# Minibinder designs for an Arm DNA-binding domain-containing protein

The target is an Arm DNA-binding domain-containing protein from Lachnospiraceae.

Target sequence: MAVIKNNKTGMWEVRTYHKDLTGERKQKTKRGFAKKSEALEWERNFKLKEAQSISMSFKSFVDIYLTDLEPRIKRNTFLTKKHIIETKILPYFGKRKLDDIRTSDVIQWQNEIMKLKKDNGELFSPTYLKTIHNQLRSNHIYSL

Starting binder: MSEEEERERRRQLRLTRDLIRAFRLIAYPLYFLGDDENDEDYRRYQRDRIRELEERYERVARQ

Backbone model:
Amino acid sequence: MAVIKNNKTGMWEVRTYHKDLTGERKQKTKRGFAKKSEALEWERNFKLKEAQSISMSFKSFVDIYLTDLEPRIKRNTFLTKKHIIETKILPYFGKRKLDDIRTSDVIQWQNEIMKLKKDNGELFSPTYLKTIHNQLRSNHIYSL
Amino acid sequence: MSEEEERERRRQLRLTRDLIRAFRLIAYPLYFLGDDENDEDYRRYQRDRIRELEERYERVARQ
Repeated sequence: MAVIKNNKTGMWEVRTYHKDLTGERKQKTKRGFAKKSEALEWERNFKLKEAQSISMSFKSFVDIYLTDLEPRIKRNTFLTKKHIIETKILPYFGKRKLDDIRTSDVIQWQNEIMKLKKDNGELFSPTYLKTIHNQLRSNHIYSL
Repeated sequence: MSEEEERERRRQLRLTRDLIRAFRLIAYPLYFLGDDENDEDYRRYQRDRIRELEERYERVARQ
């Protein structure tokens, strides 16, 4: 339980844990938020910042991503996205560091998925494949 | 600006860039798999988070 209301002051606080460079578990406490939403936002940013000090894997990002996504979309949509991410995406990228995933890795993943669909008798249309390939080539993922 | 502040600024830029790329990367396979892209709540979520990160990137870059 990370976000707690202090009944004496009526203000919100965050108590969370992280590991330092020696592997020792340390508590971090931040106090004085007037609204619960402010405390939750601080906690999210703290965890993202903490992950940045230890090179972030795609799996670590996904855990944060799903936690942030869950309250913001409909439950059925969330469960569908979570299932697809965990079964079709994480097995290919989960141990990769975010800065090591390249366009060629995404293309390789696409090729593996296309082989699975072909083996099941399902095929993507040539027009659909061209559209998707053009979208990947536009470098929207890496345009910065 | 001190050298410590500049090192932190560069670190924040690099990490914000990596987060933007991760948000785009996780959405692309869902689109490729033909999942229902008419889910407005999800598209809004993605757009808002990416916009937030892009604004943070520009703000830090201007320092």

Every structure and binding outcome here is computed, and none is measured.

## Design 1: D18N

What does removing a charge from the binder's first helix do?

Result: The replacement is predicted to be harmless. Binder D18 sits near the like-charged target D99, and N18 hydrogen-bonds to it instead. The chemistry looks friendlier but brings no net gain, so the starting binder stays.

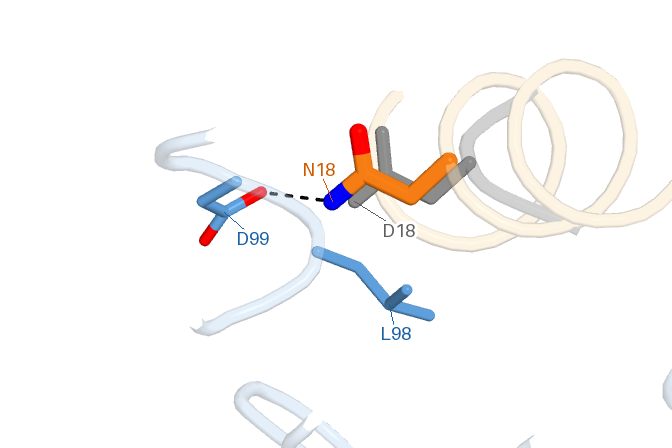
D18N beside target L98 and D99, with the old side chain gray, the new one orange and target residues blue. Here and below, any dashes link polar atoms that lie close in one sampled model; only those that persist from model to model count as bonds in the text.

## Design 2: R21A+F23A+Y45D+R56Q

How do smaller side chains in both helices fare?

Result: The design ranks worse and is dropped. Binder D45 forms a salt bridge with target R72 but gives up the tyrosine's broad packing. The alanines lose target Y142 and F61, and the pose shifts. Lost packing may outweigh the new charge pair.

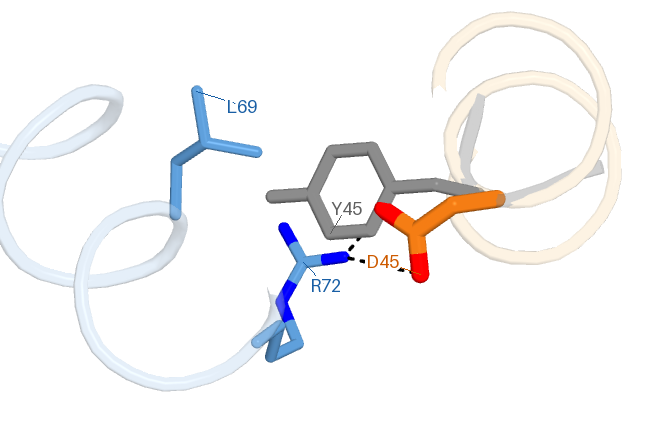
Y45D near target L69 and R72, with the old binder laid onto the new pose.

## Design 3: L33W+D36E+R49H+E52R

What follows from enlarging position 33 and rearranging charges?

Result: Predicted binding is about the same, and nothing is kept. Binder W33 trades target W109 for neighbors including I113 and F124. H49 loses the salt bridge to target D68, while R52 makes one with target E24. Gains and losses may cancel.

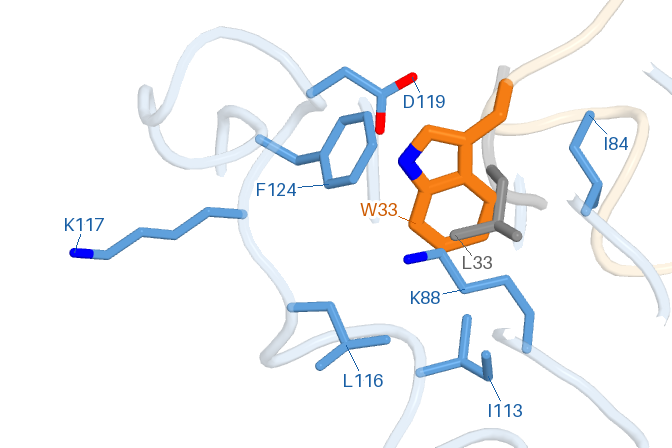
L33W among target I84, K88, I113 and F124.

## Design 4: R21M+Y28L+D35W+Q46M

What if these polar side chains become hydrophobic?

Result: The set is expected to reduce affinity sharply and is discarded. Binder L28 lacks the tyrosine's hydrogen bond to target Q110, W35 loses the salt bridge to target K81, and M46 cannot keep the hydrogen bond to target Y65. These losses may add up.

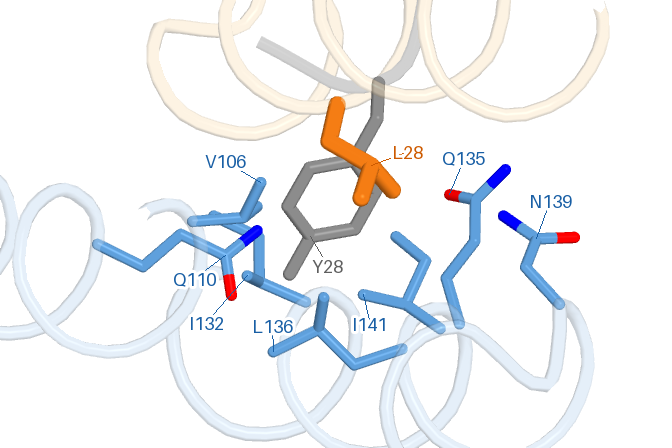
Y28L near target V106, Q110, Q135 and L136.

## Design 5: D18V+A22Y+F23S+D35E

Can the first helix move its ring from position 23 to 22?

Result: This design ranks far worse and is set aside. The binder adopts a different pose, with Y22 against target F58, F61 and L98, while S23 and E35 have no lasting partners. Tyrosine may be too bulky for the alanine's original seat.

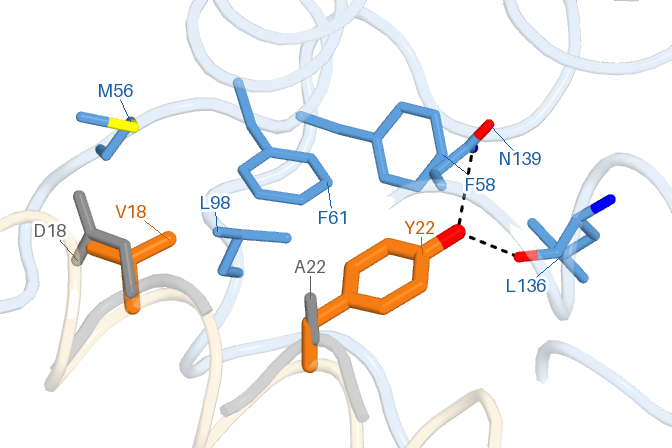
A22Y and D18V near target F58, F61 and L98, with the old binder laid onto the new pose.

## Design 6: F23L+R24M+L30R+D39Y

How does exchanging polar and hydrophobic character play out?

Result: The combination is predicted to be very harmful and is dropped. No reliable pose emerges, so new contacts cannot be read. Plausible costs are losing binder R24's hydrogen bonds to target H140 and S143, and placing a charge where L30 meets target I84 and I85.

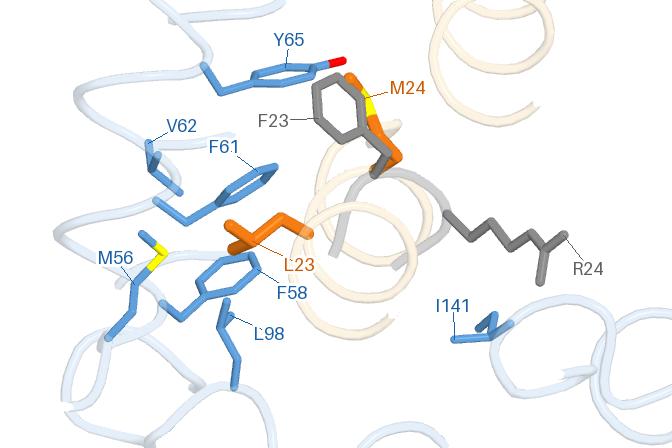
R24M and F23L near target F61, Y65 and I141, with the variant laid onto the earlier design's pose.

## Design 7: F23Y

Does a hydroxyl on this first-helix ring matter?

Result: The ranking hardly moves, so the starting binder remains the best design so far. Either ring rests against target F61 and Y65, suggesting that the hydroxyl is simply tolerated.

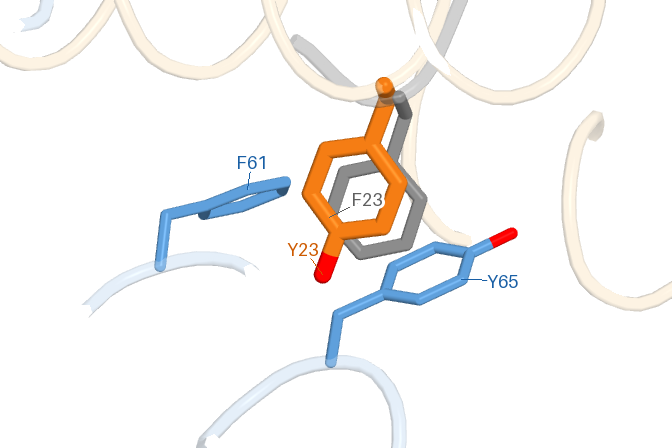
F23Y against target F61 and Y65.

## Design 8: R11Y+I20F+D41S+R49Q

What happens with more rings and fewer charges?

Result: The set is predicted to diminish binding greatly and is not kept. Binder Y11 gains target K49 and Q52, and F20 and S41 retain their predecessors' partners. However, Q49 loses the salt bridge to target D68, and R24 loses hydrogen bonds. Design 3 gives up that bridge without penalty, so it is unlikely to be the whole explanation.

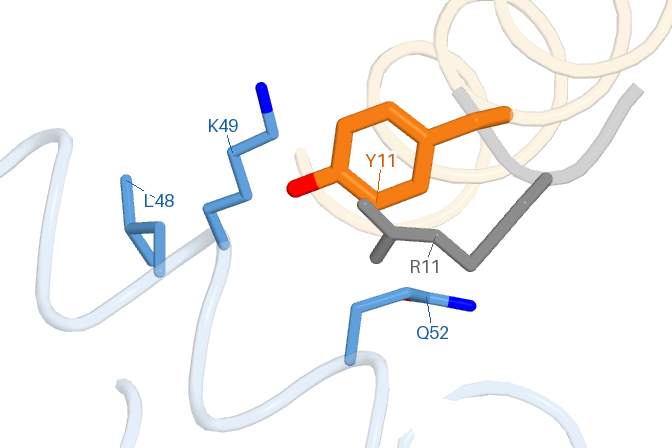
R11Y beside target L48, K49 and Q52.

## Design 9: L15Q+F23Y+F32W+Q46S

How do two glutamine changes combine with two altered rings?

Result: Together they are predicted to boost binding, and all carry forward in the best design so far. Binder Q15 hydrogen-bonds to the backbone of target Q52, where leucine had no regular partner. W32 settles against target I132 and L136, leaving W109, and S46 lets go of target Y65. The new hydrogen bond may help, but no replacement can be credited individually, and F23Y alone was neutral.

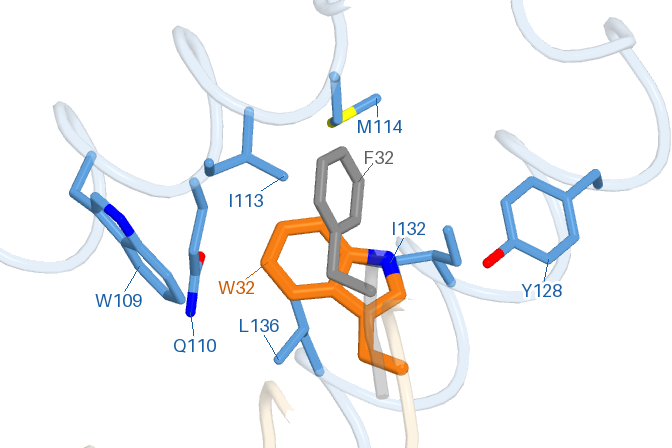
F32W near target W109, Y128, I132 and L136.

## Design 10: R21M+L25A+Y28F+G34F

What comes of trimming the first helix and adding a loop ring?

Result: The design ranks far worse than design 9, which stays. Binder F34 reaches target I84 and I113, but A25 loses target F93, F28 only grazes the target, and the pose shifts. A loosened central helix is one plausible cause.

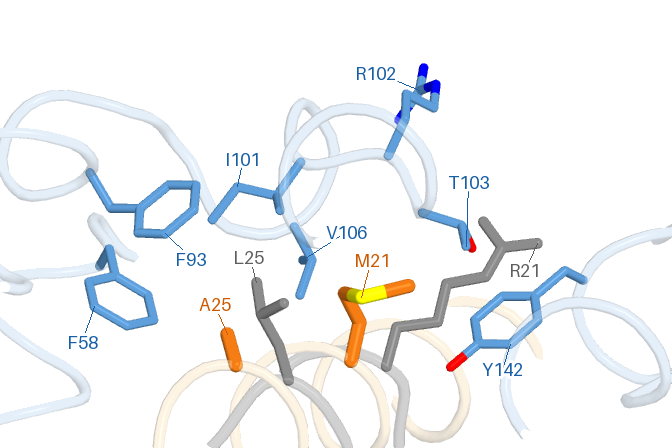
L25A and R21M near target F58, F93, T103 and Y142.

## Design 11: L33V

What does a shorter side chain at the first helix's end do?

Result: Little change in affinity is expected, and leucine stays. Binder V33 keeps target I84 and exchanges K88 and I113 for F124 and Y128. This site seems to accept varied hydrophobic shapes.

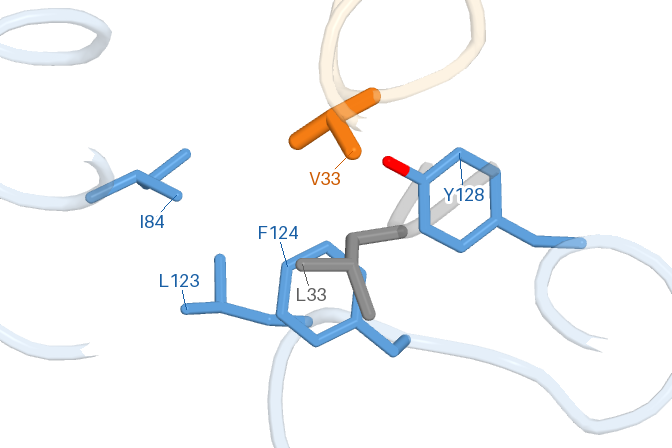
L33V near target I84, F124 and Y128, with the old binder laid onto the new pose.

## Design 12: L25I

Does branching matter midway along the first helix?

Result: The replacement is predicted to be harmless but is not adopted. Binder I25 keeps target F58 and F93 and adds I101 and V106. Either isomer apparently suits this hydrophobic pocket.

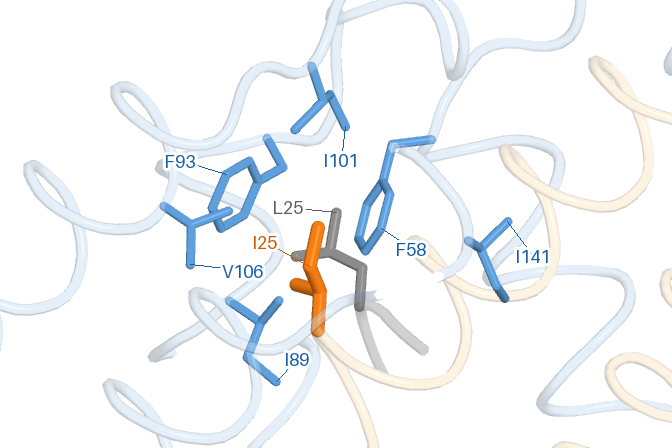
L25I among target F58, F93, I101 and V106.

## Design 13: Y45K

Can lysine stand in for this second-helix tyrosine?

Result: It is predicted to be very harmful and is dropped. Binder Y45 lies against target Y65, D68, L69 and R72 and hydrogen-bonds to D68. K45 merely brushes target R72 and I73, and the pose shifts. Since aspartate also appears in a poorer design, losing the ring probably matters more than the charge's sign.

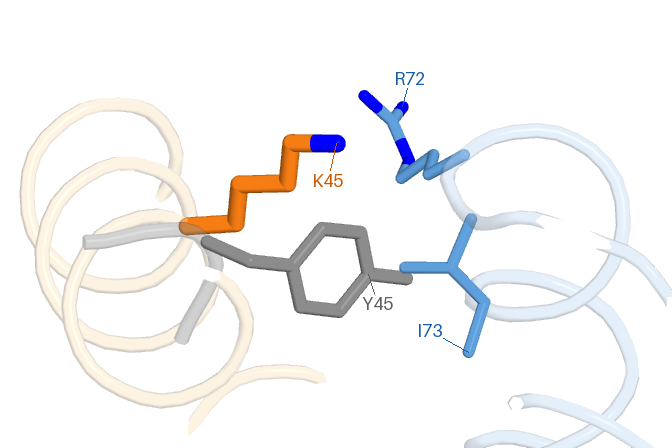
Y45K near target R72 and I73, with the old binder laid onto the new pose.

## Design 14: P29A

What if the first helix loses its proline?

Result: Alanine is expected to enhance affinity and joins the best design so far. Both residues touch target I89 and W109, while binder R21 gains target I141 and L25 regains target I101. Alanine restores a backbone NH, which may let the helix seat better.

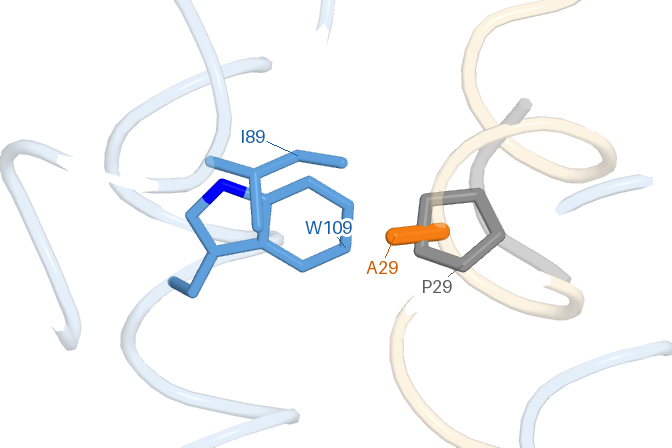
P29A against target I89 and W109.

## Design 15: R56I

What does a hydrophobic residue late in the second helix do?

Result: The design ranks about level with design 14, and arginine stays. Neither side chain holds a contact with the target, which probably explains the indifference.

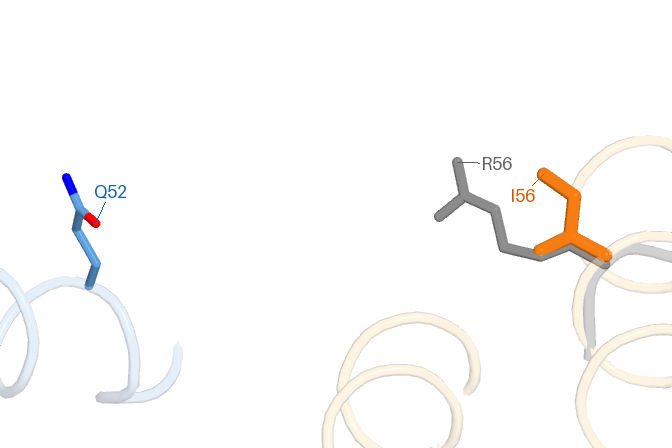
R56I with target Q52 shown.

## Design 16: A29K

How does lysine fare at the former proline position?

Result: It is predicted to diminish binding severely, so alanine stays. Binder K29 lies among target I89, F93 and W109, and L30 loses target I85 and I89. A long, charged side chain probably fits poorly in this hydrophobic pocket.

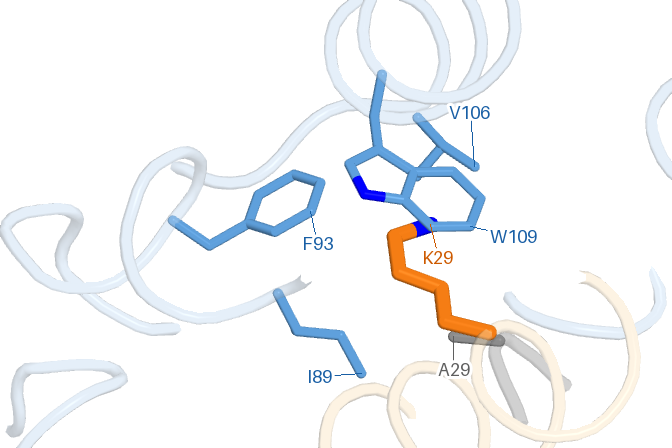
A29K among target I89, F93, V106 and W109.

## What this target wants

The best design overall is design 14, carrying L15Q+F23Y+P29A+F32W+Q46S. It ranks better than the start, with a confidently predicted interface.

Final binder: MSEEEERERRRQLRQTRDLIRAYRLIAYALYWLGDDENDEDYRRYSRDRIRELEERYERVARQ

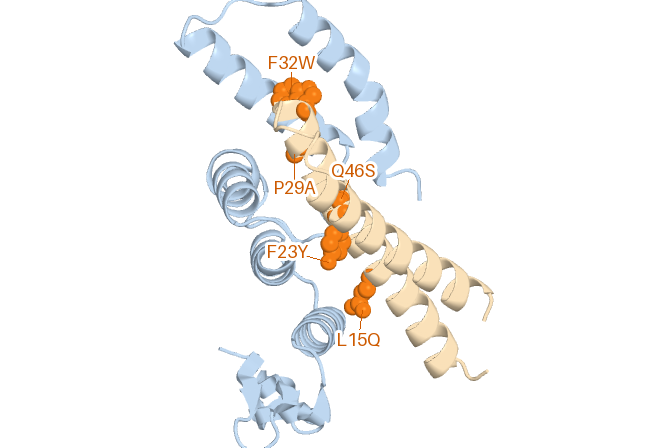
The final complex, with the target pale blue, the binder pale orange and side chains that differ from the start as orange spheres.

The predictions favor a hydrophobic face along the binder's first helix: phenylalanine or tyrosine at 23 against target F61 and Y65, leucine or isoleucine at 25 by target F58, and alanine at 29 against target I89 and W109. Binder I26, L30 and W32 extend that face, while position 33 is flexible. On the second helix, they favor tyrosine at 45, spanning target Y65 to R72.

Binder A22, R24, Y28 and D35 also look worth keeping, and Q15 adds a hydrogen bond, though none is tested alone. The predictions argue against lysine at 29 or 45 and against stripping away several polar contacts at once. Extra contacts do not by themselves promise a better design.